Biochemist: What surface of the target, proteasome assembly chaperone 3 from the Asgard group, does this antibody Fv cover?

Structural biologist: A mostly helical face and its neighbouring loops, where methionines lie among arginines and polar side chains. Every structure and binding effect we discuss is computed rather than measured.

Biochemist: The target sequence is MEEPTLNTSLEVDGQKYHITAVFLENAVSIFIYDETPRLGTLAISVPGTDIMQASTLYVTGSSDAHFVRMLGERFATRIRKLVLLSISLKEISNELVMKIMQKTEQLLFEEKNEK

The starting antibody is VH: QVQLQESGPGLVKPSETLSLTCTVSGGSISSSGYAWGWIRQPPGKGLEWIGSIDYRRRTYYNPSLKSRVTISVDTSKNQFSLKMNSMTAADTAVYYCARERDPVFDFSDDLGLSYVDYWGQGTLVTVSS VL: QSALTQPPSVSGAPGQRVAISCTGSSAFSSPLIFVHWYQQLPRTAPKLLIYGNNKRPSGVPDRFSGSQSGTSASLVITGLQPEDEADYFCQSEELSTYVLVFGTGTKVTVL

Numbering runs sequentially along each chain, outside any antibody scheme. H: and L: mark the heavy and light chains, and target residues have no prefix. Each trial is compared with the parent sequence, the best design so far.

Take H: aspartate 109 to asparagine with L: leucine 95 to isoleucine. Which binds more strongly, variant or parent?

Structural biologist: Neither; they are predicted to be equivalent, so the parent stays. H:Asp109 in CDR-H3 only grazes Gln102, and asparagine makes no lasting contact. In CDR-L3, L:Leu95 rests on Met70 and Met101, while isoleucine rests on Met70, Arg74 and Met98. Both hydrogen-bond to Arg74 through the backbone, suggesting that either hydrophobic shape fits.

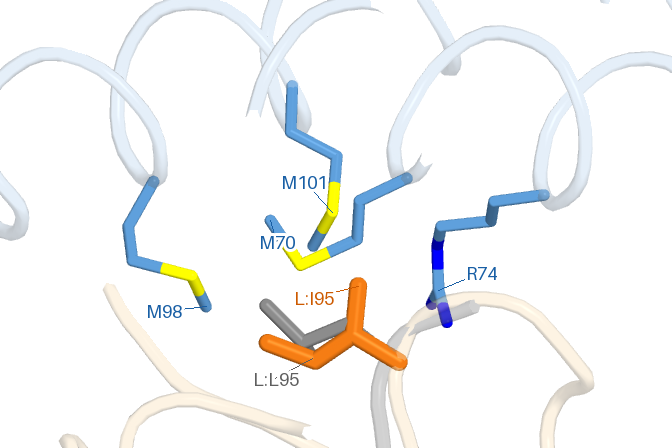
L: leucine 95 to isoleucine beside Met70, Arg74, Met98 and Met101, with the old side chain gray, the new one orange and target residues blue. In every panel, a dashed line is a polar contact in that particular model; the text counts only contacts that most of the models share.

Biochemist: Does combining H: valine 104 to tyrosine, H: phenylalanine 107 to histidine and H: leucine 111 to tyrosine weaken binding?

Structural biologist: Yes, it is predicted to bind less well. All are in CDR-H3. Position 104 moves from Glu105 and Gln106 to Arg74 and Arg78, and position 107 loses Gln106. Position 111 leaves Met98 and Lys99 and hydrogen-bonds to Arg78 and Glu105. The whole antibody shifts, and CDR-H2 loses contacts with Arg80 and Phe109. The tyrosines may be too bulky for the original arrangement.

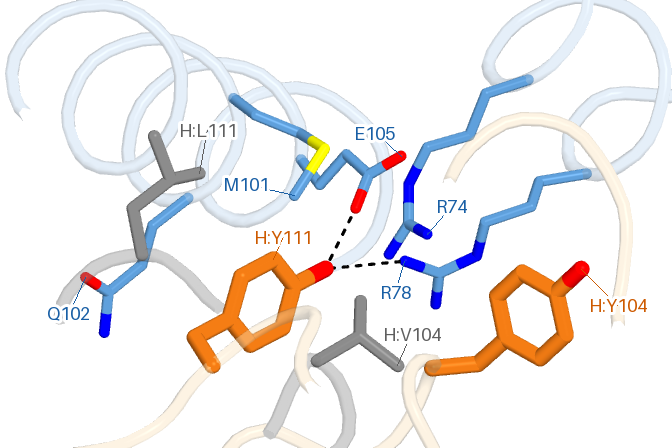
H: leucine 111 to tyrosine and H: valine 104 to tyrosine near Arg74, Arg78, Met101, Gln102 and Glu105, with the old binder overlaid on the new pose.

Biochemist: Is H: serine 108 to arginine, with L: glutamate 93 to serine and L: leucine 95 to methionine, an improvement?

Structural biologist: No, it is a large predicted step backward, with no reliable placement on the target. In the parent, H:Ser108 makes a backbone hydrogen bond to Gln106, L:Glu93 forms a salt bridge with Arg74, and L:Leu95 lies against methionines. Removing an acid and adding a base plausibly suits this arginine-rich face poorly, but the mutations cannot be separated.

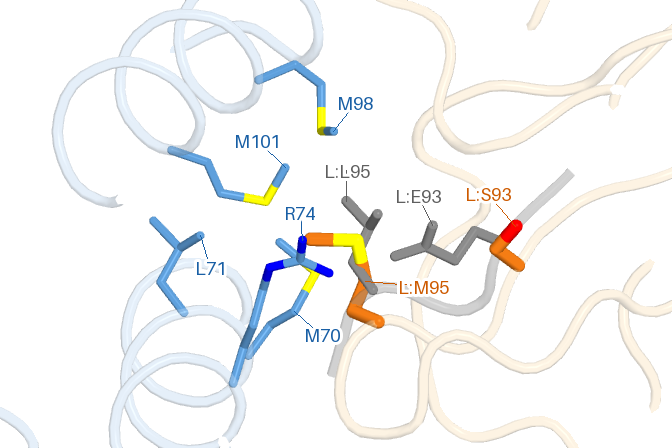
L: leucine 95 to methionine and L: glutamate 93 to serine near Met70, Arg74, Met98 and Met101.

Biochemist: What is your verdict on H: tyrosine 55 to alanine with L: tyrosine 98 to phenylalanine: help, hindrance or neither?

Structural biologist: A severe hindrance, by prediction. Phenylalanine still lies against Arg74 and Arg78 but lacks the hydroxyl to hydrogen-bond with Arg78. That bond also disappears in the first trial without a net cost, so it seems an incomplete explanation. Position 55 has no stable target contact either way, yet nearby H:Thr59 and H:Tyr60 lose theirs. Perhaps H:Tyr55 supports CDR-H2.

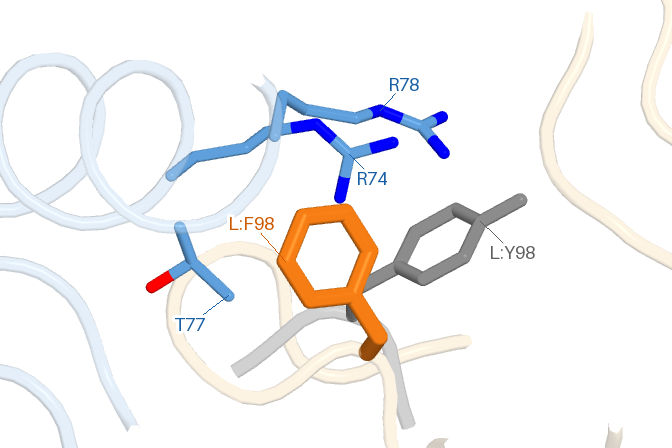
L: tyrosine 98 to phenylalanine beside Arg74, Thr77 and Arg78.

Biochemist: Following H: valine 104 to alanine alone, how does the binder compare?

Structural biologist: Its predicted binding is worse. Valine sits against Glu105 and Gln106, with a backbone hydrogen bond to Gln106. Alanine merely brushes them, and H:Ser108 also loses its bond to Gln106. In this parent, the smaller side chain apparently leaves the loop less well seated.

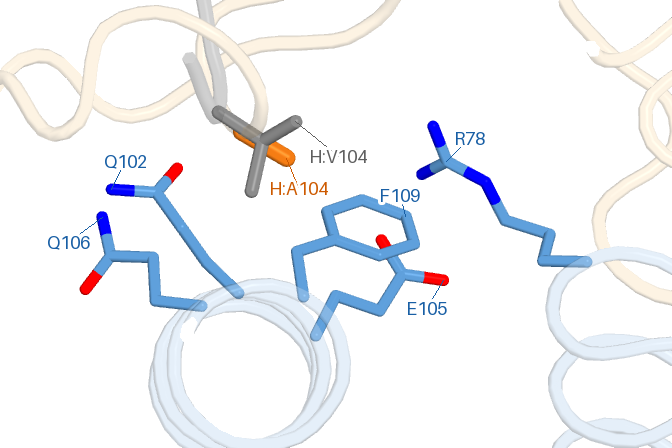
H: valine 104 to alanine near Arg78, Gln102, Glu105, Gln106 and Phe109.

Biochemist: Rank H: leucine 111 to arginine against the parent.

Structural biologist: The parent is predicted to bind far more strongly. Leucine covers Met98, Lys99 and Gln102, whereas arginine hardly reaches Gln102. A long, positive side chain probably fits badly beside a methionine and a lysine.

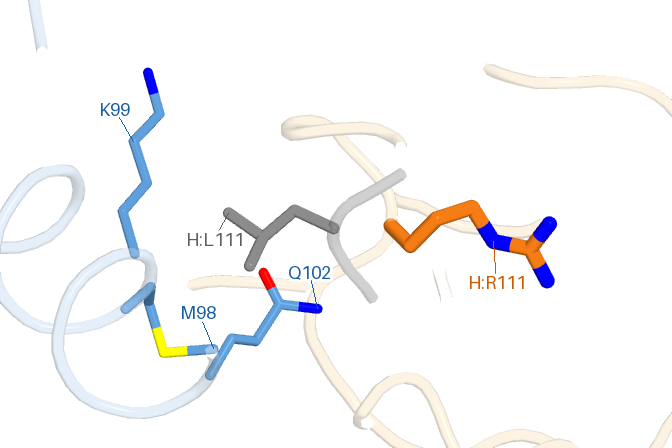
H: leucine 111 to arginine beside Met98, Lys99 and Gln102.

Biochemist: Does H: aspartate 102 to glutamine with H: phenylalanine 107 to asparagine bind less well?

Structural biologist: Yes, far less well in the prediction, which finds no dependable pose. These CDR-H3 mutations remove the charge that pairs with Arg78 and the ring that leans on Gln106. Either loss could matter.

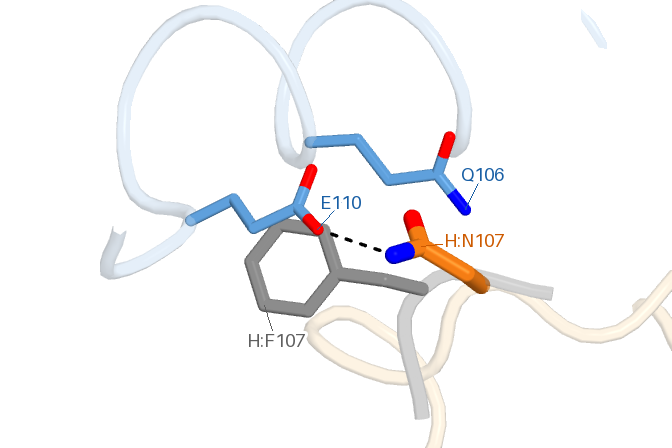
H: phenylalanine 107 to asparagine near Gln106 and Glu110.

Biochemist: Do H: tyrosine 60 to phenylalanine, H: phenylalanine 105 to tyrosine and H: serine 108 to valine together improve on the parent?

Structural biologist: No, predicted binding falls sharply. In the parent, H:Tyr60 lies on Thr77 and Arg78, H:Phe105 in CDR-H3 meets Phe109, and the H:Ser108 backbone bonds to Gln106. The variant's placement is too uncertain to show which contact suffers.

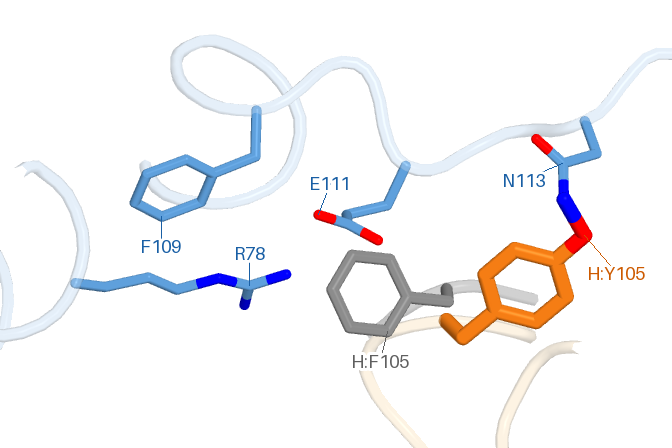
H: phenylalanine 105 to tyrosine near Arg78, Phe109, Glu111 and Asn113.

Biochemist: And H: phenylalanine 105 to tyrosine by itself: help, hindrance or neither?

Structural biologist: A predicted hindrance. The ring leaves Phe109 for Glu111, while H:Thr59 loses its hydrogen bond to Arg80 and H:Tyr60 its contact with Arg78. The added hydroxyl may favor polar surroundings, drawing the ring from its aromatic partner.

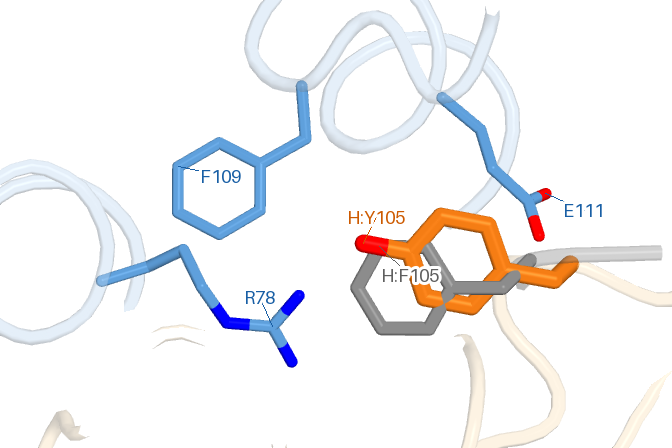
H: phenylalanine 105 to tyrosine beside Arg78, Phe109 and Glu111.

Biochemist: How does the binder compare after H: phenylalanine 105 to tyrosine, L: serine 30 to aspartate and L: serine 96 to threonine?

Structural biologist: It is expected to bind much worse, and has no trustworthy pose. In the parent, L:Ser30 in CDR-L1 skims Met70 and L:Ser96 in CDR-L3 rests on it. The drop exceeds that from the tyrosine alone, so extra charge or bulk near Met70 may add to the cost.

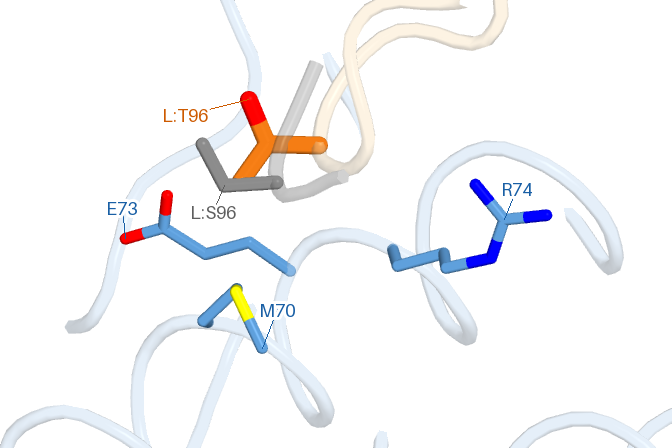
L: serine 96 to threonine near Met70, Glu73 and Arg74.

Biochemist: Which binds more strongly, L: tyrosine 98 to tryptophan or the parent?

Structural biologist: The parent, by a wide predicted margin. Tyrosine fits against Arg74 and Arg78 and hydrogen-bonds to the latter. Tryptophan yields no convincing pose, possibly because its larger ring cannot fit there.

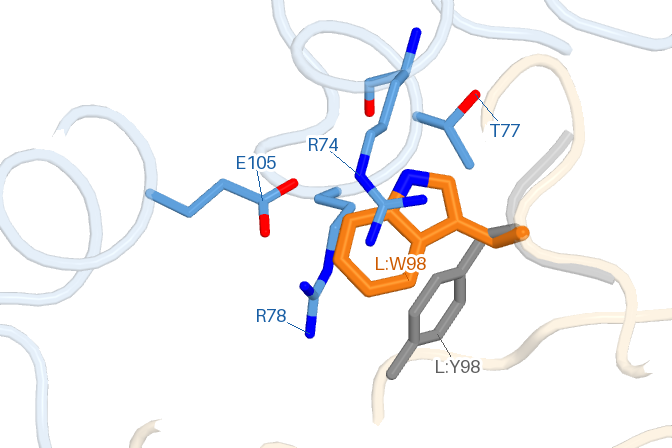
L: tyrosine 98 to tryptophan near Arg74, Thr77, Arg78 and Glu105, with the variant overlaid on the parent's pose.

Biochemist: Does L: leucine 95 to isoleucine with L: threonine 97 to asparagine bind less well?

Structural biologist: No, it is predicted to bind better, and becomes the parent sequence. Isoleucine again contacts Met70, Arg74 and Met98. L:Thr97 scarcely meets Gln53, but asparagine settles against it and hydrogen-bonds to the Ala54 backbone, a job well suited to an amide. L:Ser96 gains a backbone bond to Thr77, though CDR-H3 loses some contact with Gln106. Since isoleucine appears earlier in a neutral pair, asparagine is a plausible contributor, but neither is tested alone.

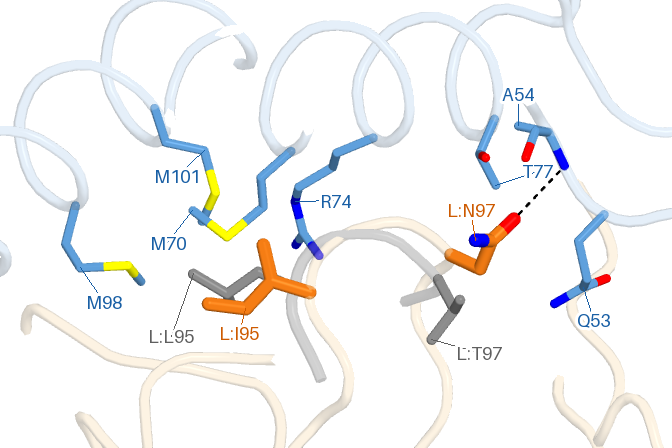
L: leucine 95 to isoleucine and L: threonine 97 to asparagine near Gln53, Ala54, Met70, Arg74 and Met98.

Biochemist: Is H: arginine 58 to tyrosine an improvement on that parent?

Structural biologist: Yes, a predicted improvement, and it is carried forward. In CDR-H2, H:Arg58 presses against Arg80, positive against positive. Tyrosine lies along Arg78, Ile79 and Arg80. Replacing repulsion with a neutral ring probably outweighs the loss of H:Thr59's hydrogen bond to Arg80.

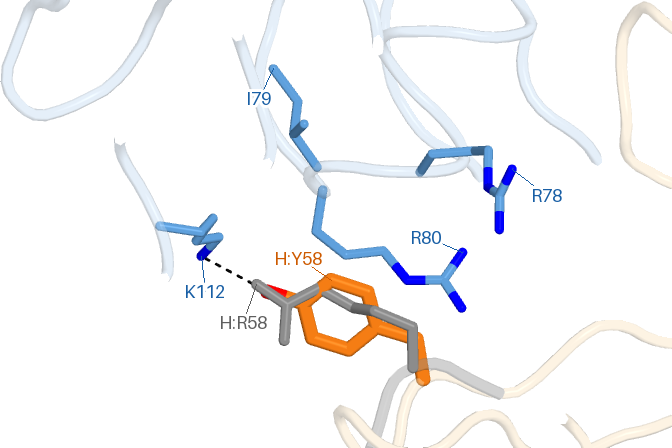
H: arginine 58 to tyrosine beside Arg78, Ile79, Arg80 and Lys112.

Biochemist: Your verdict on H: valine 104 to alanine, H: leucine 111 to valine and L: proline 31 to glycine together?

Structural biologist: A help, according to the prediction, so all are kept. Position 104 gives up Gln102 and its bond to Gln106, and lies against Glu105 and Phe109. H:Val111 trades leucine's packing for a backbone hydrogen bond to Gln102. L:Pro31 contacts Met70 and Asn94, while glycine just brushes Asn94. Elsewhere, H:Tyr60 gains a hydrogen bond to Arg78. Smaller residues may let the loops reseat, though no single mutation can take credit. The same alanine is unfavorable alone in the earlier parent, so context appears to matter.

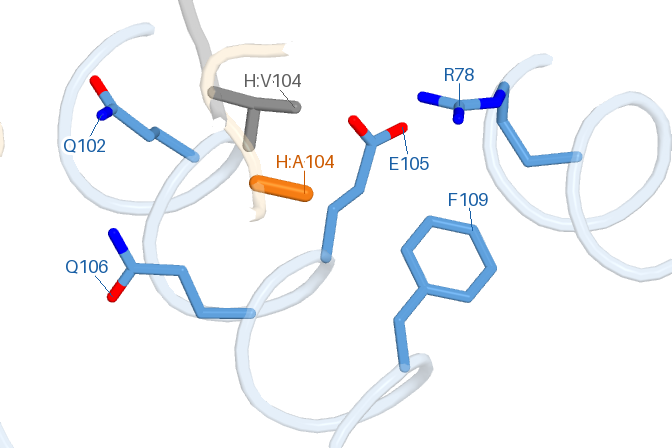
H: valine 104 to alanine among Arg78, Gln102, Glu105, Gln106 and Phe109.

Biochemist: Which design is best overall?

Structural biologist: That one, which also carries L:Ile95, L:Asn97 and H:Tyr58. It has a confidently modelled interface and is predicted to bind far better than the start.

Its sequence is VH: QVQLQESGPGLVKPSETLSLTCTVSGGSISSSGYAWGWIRQPPGKGLEWIGSIDYRRYTYYNPSLKSRVTISVDTSKNQFSLKMNSMTAADTAVYYCARERDPAFDFSDDVGLSYVDYWGQGTLVTVSS VL: QSALTQPPSVSGAPGQRVAISCTGSSAFSSGLIFVHWYQQLPRTAPKLLIYGNNKRPSGVPDRFSGSQSGTSASLVITGLQPEDEADYFCQSEEISNYVLVFGTGTKVTVL

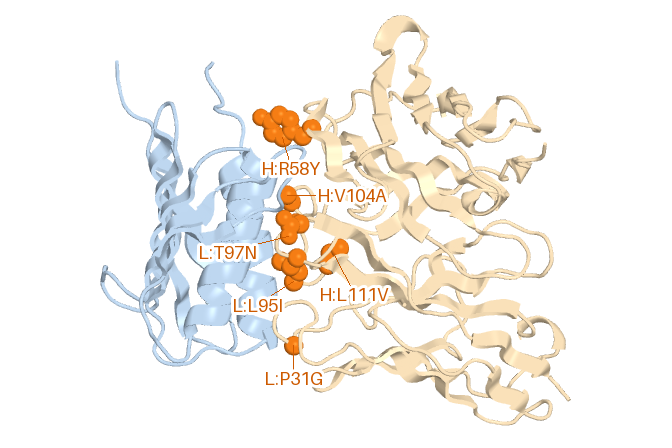
The final complex, with the target pale blue, the binder pale orange and side chains that differ from the start as orange spheres.

Biochemist: What does this target want from a binder?

Structural biologist: The predictions favor acids and tyrosines around its arginines: L:Glu93 at Arg74, H:Asp102 and H:Tyr60 at Arg78, L:Tyr98 against both, and H:Tyr58 at Arg80. They favor hydrophobic side chains on its methionines, with L:Ile95 at Met70 and H:Leu113 and L:Phe34 at Met98, and an unmodified phenyl ring, H:Phe105, at Phe109. The amide of L:Asn97 suits the Ala54 backbone, while compact residues at H:104 and H:111, in combination with L:Gly31, accompany CDR-H3 backbone bonds to Gln102.

They disfavor arginine at H:58 or H:111, tyrosine at H:105 and tryptophan at L:98. Removing either salt bridge or H:Tyr55, or enlarging H:104 and H:111, also looks risky, though that evidence comes only from combined mutations.